The target was 5-hydroxyisourate hydrolase from Clupeocephala.

Target sequence: MAAPTPGGPLTTHVLNTADGVPGAHIDLSVHRLDPKLVLWNLITLGSTDEHGRCSGLITKEAFTAGMYKIRFETGQYWENLGQTSFYPYVEIVFTITDLDQTFHLPLLLSRYAYTTYRGR

Starting minibinder sequence: MSREEEADRELTAIEREIDRVWEDDDATIEEAEEVMEKGRKIRKKYHTPEAAARLEKVFAKAFLKYLEIENQ

Modelled complex:
Amino acid sequence: MAAPTPGGPLTTHVLNTADGVPGAHIDLSVHRLDPKLVLWNLITLGSTDEHGRCSGLITKEAFTAGMYKIRFETGQYWENLGQTSFYPYVEIVFTITDLDQTFHLPLLLSRYAYTTYRGR
Amino acid sequence: MSREEEADRELTAIEREIDRVWEDDDATIEEAEEVMEKGRKIRKKYHTPEAAARLEKVFAKAFLKYLEIENQ
């Protein structure tokens, strides 16, 4: 039996890989594409906590199939640390088709690179 | 031993440590977190671009292993 997934069906976790510390207090937003209007509808505004995590991005009831994006305000994060980044923000766009699964989207963040992958 | 040789020795040791943790199917979250903490201590001691680049890879690998274990 899989362990409970705190924070709902969609979660994220940010690490500042330059310093080996959580990417804490990074503002983010989640949008879902309305395919008829070709417009992104805002679902949630949030931020990462002291551990670099953000949960409660969407409830299971609201989580439907479709195209989503998470926008991380990473430029502001680096600016608050007195640094600059090549990327003013990071957007991760992904498609959900299997609602019986949970989706964990980590972000490995440095000043000049980022990596993500679909976790569980 | 020169400062550069000291740094290389410490960086090589932590790189070997994370490689062992990475390959160990029985590794624990605590082991991955311990590598992260050791890496942060090394980062405070050595500030060269080479040390920063090597540690970034160590941190990334430790974090990925942490996530793998946490989601099992």

All structures and binding outcomes described here were computed, and none was measured.

The first mutant changed Glu56 to Asp in binder helix 3, and predicted binding was reduced. Glu56 had rested against target Thr17 and hydrogen-bonded to both Thr17 and Ser110. Aspartate kept the Thr17 contacts but lost the bond to Ser110, probably because its side chain is one methylene shorter.

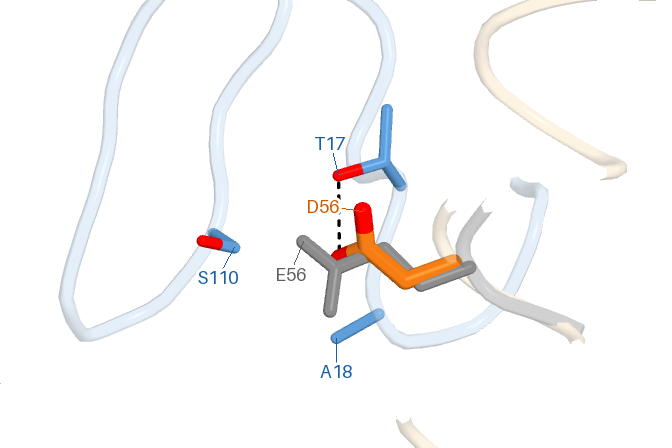
Glu56 to Asp, with the old side chain in gray, the new one in orange and target Thr17, Ala18 and Ser110 in blue. Throughout, dashed lines are the polar contacts of just the one model drawn; the description keeps to bonds found in a majority of the models.

Changing Leu64 to Phe in helix 3 was predicted to weaken binding relative to the parent, still the starting design. The ring retained leucine's packing against target Leu108 and Tyr117 and also reached Thr115, so the contacts alone did not explain the decline.

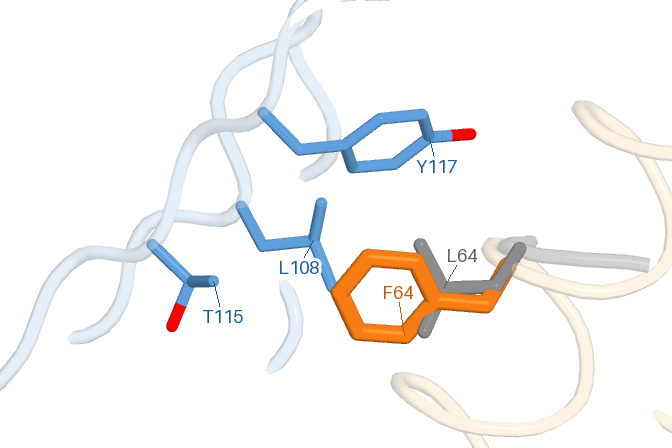
Leu64 to Phe beside target Leu108, Thr115 and Tyr117.

For Glu56 to Asn, the predicted effect was negative. The amide hydrogen-bonded to target Thr17, including its backbone, but not to Ser110. As with aspartate, this suggested that reaching Ser110 mattered and that further bonding to Thr17 was no substitute.

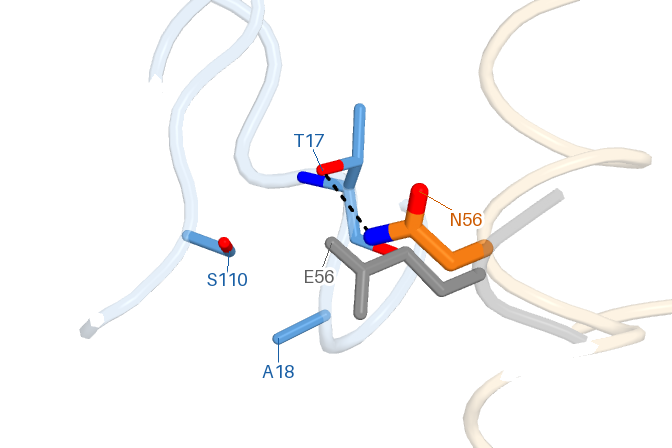
Glu56 to Asn beside target Thr17, Ala18 and Ser110.

With Phe59 to Ala in helix 3, predicted binding was greatly reduced. The parent's ring lay along target Thr17, Ala18, Asp19 and Gly20, a stretch made mostly of loop. The mutant could not be placed reliably on the target, plausibly because a methyl group covers so little of that surface.

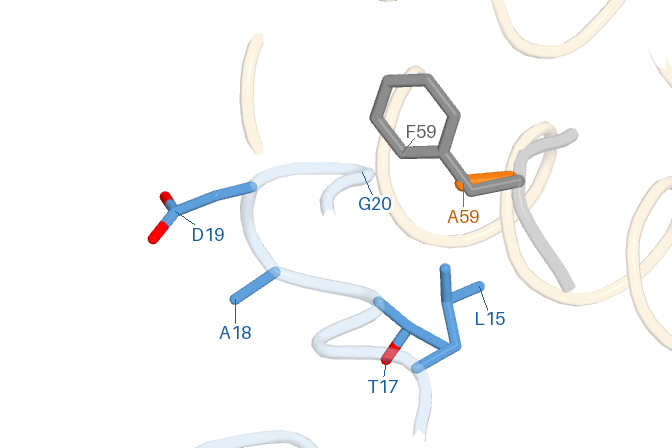
Phe59 to Ala with target Leu15 and Thr17 through Gly20.

A helix 3 mutant combining Glu56 to Arg, Phe63 to His, Leu64 to Phe and Leu67 to Phe was predicted to bind much more weakly. In the parent, Phe63 sat against target His13, Leu15, Pro106 and Leu108, and Leu67 also met Pro106. No dependable bound structure emerged. Charge reversal at 56, added polarity at 63 and the bulkier side chains could each have contributed.

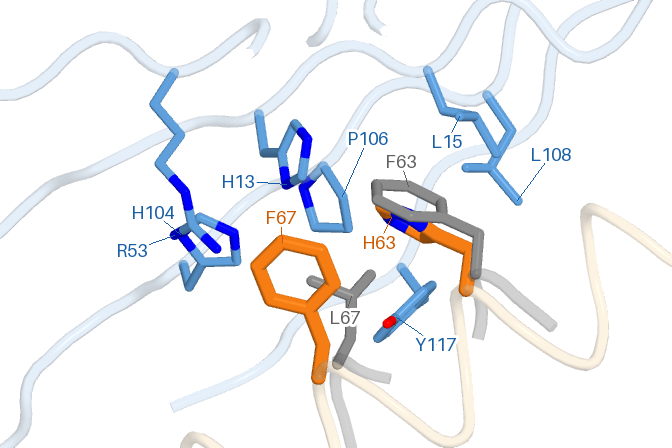
Phe63 to His and Leu67 to Phe near target His13, Leu15, Pro106 and Leu108.

Arg40 to Ile and Arg43 to Tyr in helix 2 were made together with Phe59 to His and Ala60 to Trp in helix 3, and the modelled interface deteriorated sharply. In the parent, Arg40 hydrogen-bonded to the backbone of target Gly20, while Arg43 bonded to the backbone of target Ala18 and formed a salt bridge with Asp19. Binder Ala60 only grazed target Thr17 and Leu108. The mutant's placement was uncertain, leaving lost polar contacts and crowding by tryptophan among the possible causes.

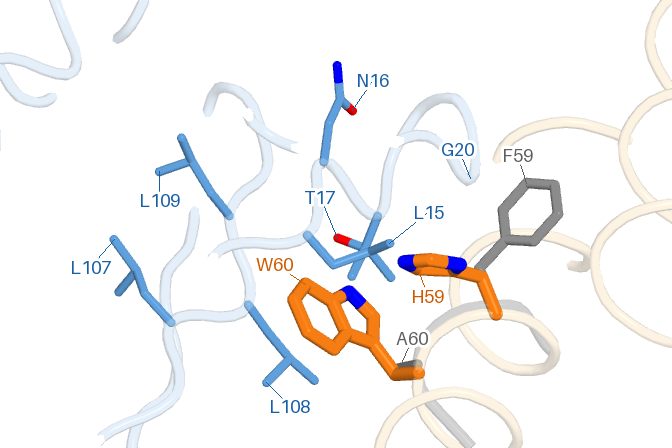
Phe59 to His and Ala60 to Trp, overlaid on the parent's pose, near target Leu15, Thr17, Gly20 and Leu108.

Combining Arg40 to Met, Arg43 to Lys, Phe59 to Lys and Asn71 to Met had a strongly negative predicted effect. Asn71, in the binder's terminal loop, had made only marginal contact with target His104 and Arg120. The other replacements removed both guanidinium groups and the ring facing target Thr17 through Gly20. That seemed the likelier cost, although the mutant's own contacts could not be established.

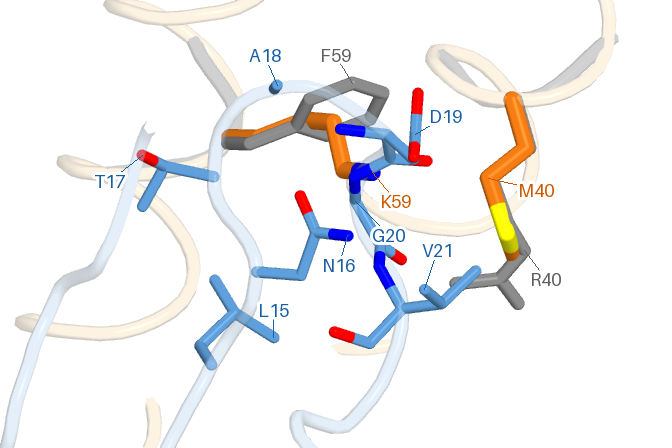
Phe59 to Lys and Arg40 to Met, overlaid on the parent's pose, with target Leu15 through Val21.

The single replacement Phe63 to Thr was predicted to weaken binding greatly. It removed the ring from the largely nonpolar patch of target His13, Leu15, Pro106 and Leu108, and no well-defined complex was obtained. In this parent, a small, polar, beta-branched residue apparently could not stand in for that packing.

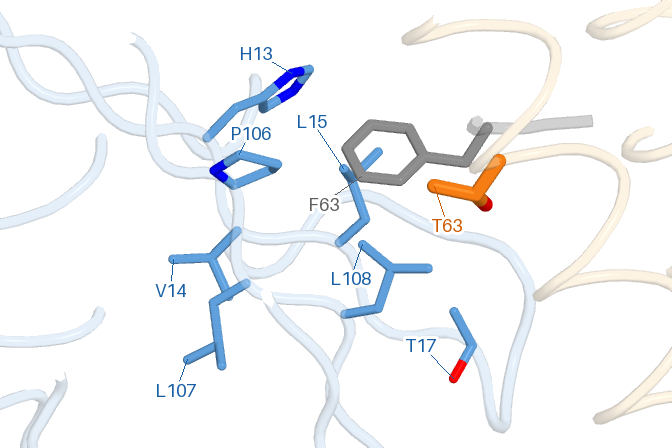
Phe63 to Thr facing target His13, Leu15, Pro106 and Leu108.

A mutant carrying Met36 to Ser in helix 2, with Phe59 to Tyr, Tyr66 to Asn and Leu67 to Thr in helix 3, showed much reduced predicted binding. Met36 had packed against target Leu15, and Tyr66 had touched target His13 and hydrogen-bonded to Arg53. Neither Ser36 nor Asn66 kept a consistent contact. Tyr59 covered only target Asp19 and Gly20, and Thr67 merely brushed target His13 and His104. Although binder Phe63 gained target Val14, the binder also lost Arg40's packing against Gly20, Arg43's bond to Ala18 and Glu56's bond to Ser110, suggesting a shift across the interface.

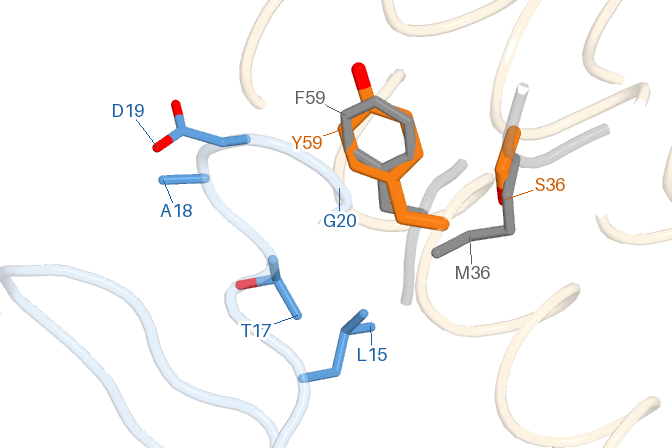
Phe59 to Tyr and Met36 to Ser with target Leu15 and Thr17 through Gly20.

When Met36 to Asp was tried alone, the modelled interface deteriorated severely. Methionine had given target Leu15 a flexible, nonpolar partner. The mutant had no reliable binding position, consistent with the cost of putting a short, charged side chain beside a leucine.

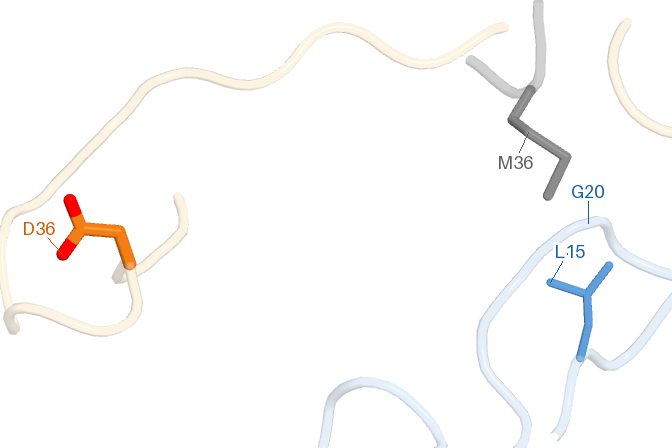
Met36 to Asp, overlaid on the parent's pose, beside target Leu15 and Gly20.

Together, Glu56 to Asp, Leu64 to Phe, Leu67 to Tyr and Glu70 to Leu were predicted to weaken binding substantially. The first two had each been unfavorable alone, and leucine at 70, near the end of helix 3, could not keep the parent's salt bridge to target Arg53. The bound geometry was too uncertain to show what Tyr67 did.

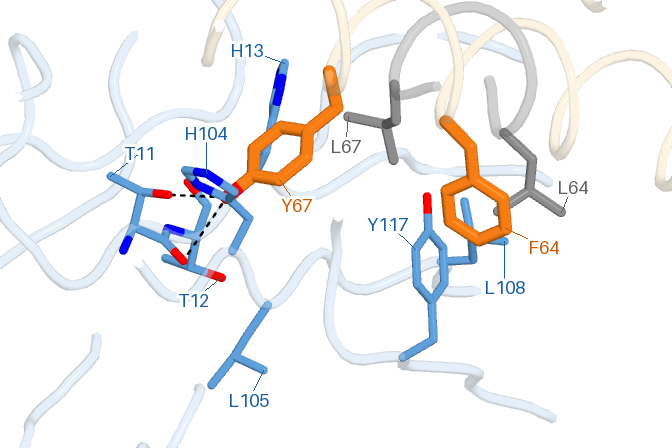
Leu67 to Tyr and Leu64 to Phe near target His13, His104, Leu108 and Tyr117.

Lys57 to Arg in helix 3 left predicted binding essentially unchanged. Neither side chain engaged the target consistently, and the positive charge was conserved. The starting design remained the parent.

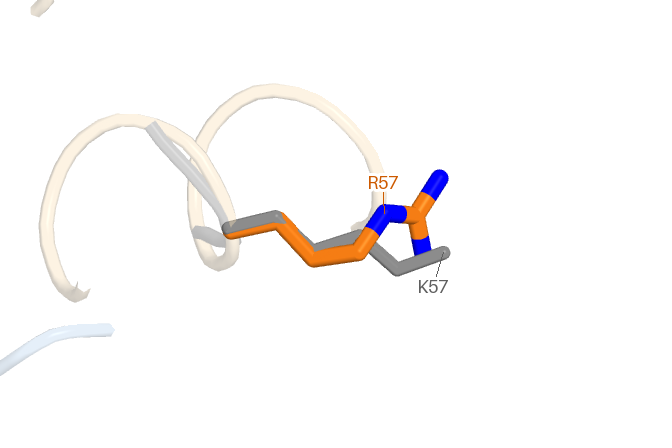
Lys57 to Arg, with no target residue close enough to be drawn.

The mutant with Arg43 to Asn, Glu56 to Ile, Phe59 to Asn and Phe63 to Tyr was predicted to bind far more weakly. It gave up the charge paired with target Asp19, the carboxylate bonded to Thr17 and Ser110, and the ring along Thr17 through Gly20, while adding a hydroxyl at the nonpolar patch. No trustworthy complex resulted, and these effects could not be separated.

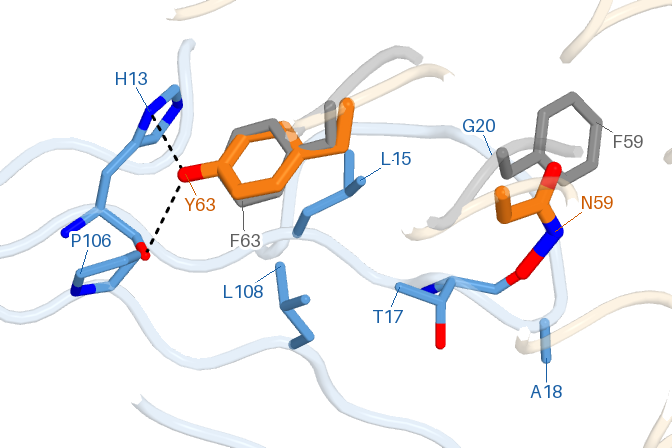
Phe63 to Tyr and Phe59 to Asn near target His13, Leu15, Thr17, Gly20 and Leu108.

With Arg43 to Trp, Ala60 to Leu, Phe63 to Ser and Asn71 to His, predicted binding was improved. Trp43 hydrogen-bonded to target Asp19, in place of arginine's salt bridge and backbone bond. Leu60 packed against target Thr17 and Leu108, which alanine had scarcely reached, and His71 both lay against and hydrogen-bonded to target His104. Ser63 retained only target Leu15, which binder Leu67 now also contacted. Meanwhile, binder Met36 lost its contact with Leu15, and Glu56 lost its contacts with Thr17.

The larger side chain at 60 may have compensated for the smaller one at 63, which could explain why serine was accepted here when threonine alone was not. No single replacement could be credited from this mutant, and all four were carried forward in the new parent.

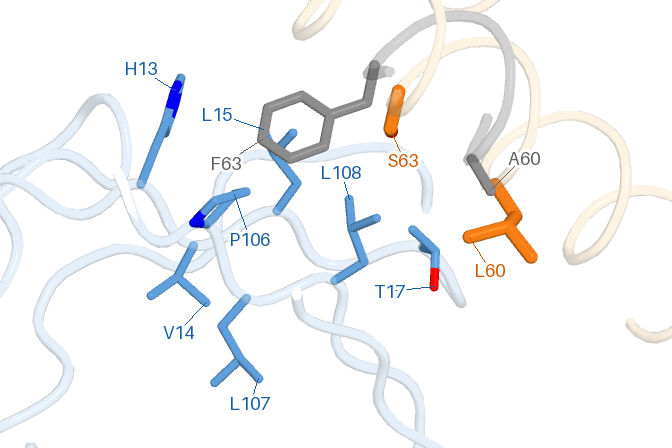
Phe63 to Ser and Ala60 to Leu with target His13, Leu15, Thr17, Pro106 and Leu108.

On that parent, Leu67 to Glu in helix 3 was predicted to strengthen binding. Leucine had lain among target His13, Leu15, Pro106, Leu108 and Tyr117. Glutamate kept the first three contacts and added hydrogen bonds to target His13 and His104, while binder Ser63 picked up Leu108. The site probably suited a side chain whose methylenes could pack while its carboxylate paired with the histidines. This mutant became the parent.

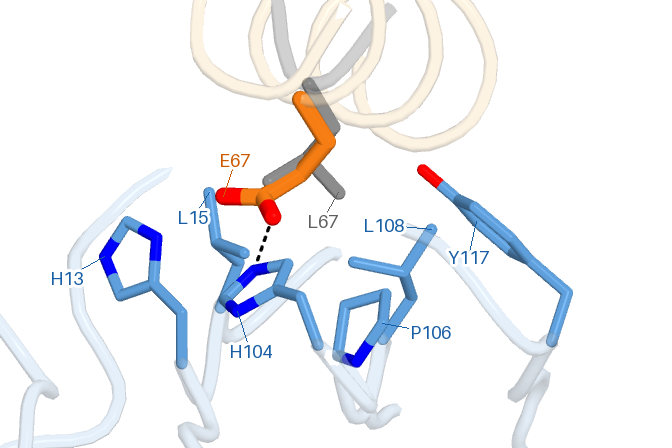
Leu67 to Glu among target His13, Leu15, His104 and Pro106.

Reverting Ser63 to Phe had a negative predicted effect. Serine had touched target Leu15 and Leu108, and the ring added His13 and Pro106. However, binder Leu60 lost target Thr17, binder Leu64 lost target Leu108, and the packing of binder Glu56 moved from Ser110 to Thr17. The ring that suited the starting design thus appeared to displace its neighbors in the remodelled interface, and Ser63 was kept.

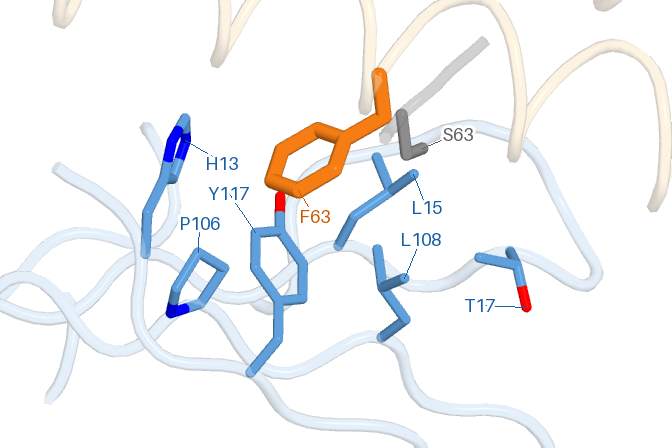
Ser63 to Phe with target His13, Leu15, Thr17, Pro106 and Leu108.

For the combination of Trp43 to Met, Glu56 to Asp, Ser63 to Met and His71 to Leu, predicted binding was sharply reduced. These replacements removed the groups bonded to target Asp19 and His104, shortened the side chain reaching Ser110, and added bulk near Leu15 and Leu108. Any of them might have contributed, as the mutant could not be positioned with confidence. The parent was retained.

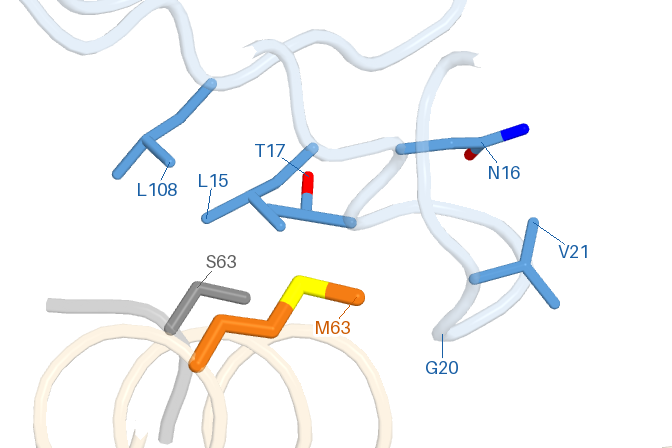
Ser63 to Met near target Leu15, Thr17, Gly20 and Leu108.

The best design overall carried Arg43 to Trp, Ala60 to Leu, Phe63 to Ser, Leu67 to Glu and Asn71 to His. It was predicted to bind more tightly than the starting design, and its interface was modelled with confidence.

Final sequence: MSREEEADRELTAIEREIDRVWEDDDATIEEAEEVMEKGRKIWKKYHTPEAAARLEKVFLKASLKYEEIEHQ

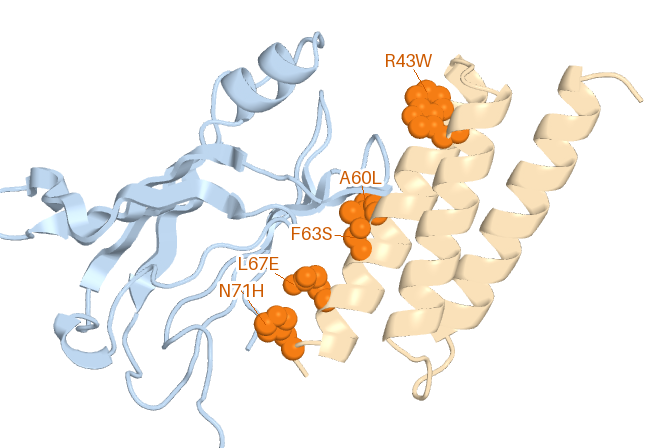
The final complex, with the target in pale blue, the binder in pale orange and the side chains that differ from the start as orange spheres.

Overall, the predictions favored a nonpolar center on binder helix 3 surrounded by polar contacts. The center comprised an aromatic Phe59 along target Thr17 through Gly20, with leucines at 60 and 64 covering target Thr17, Leu108 and Tyr117. Position 63 depended on its neighbors: phenylalanine was preferred to threonine in the starting design, but serine was preferred to phenylalanine once the other retained replacements were present.

Around that center, the predictions favored glutamate at 56, long enough to reach target Ser110, and glutamate at 67, pairing with target His13 and His104. The best design also offered hydrogen-bond donors at 40 and 43 to target Gly20 and Asp19, Tyr66 and an acidic Glu70 to target Arg53, and His71 to target His104, although none of these positions was varied alone. The changes to avoid, on these predictions, were shortening Glu56, removing the ring at 59, enlarging Leu64 to phenylalanine, placing aspartate at 36 beside target Leu15, and choosing the size of residue 63 without regard to the side chains around it.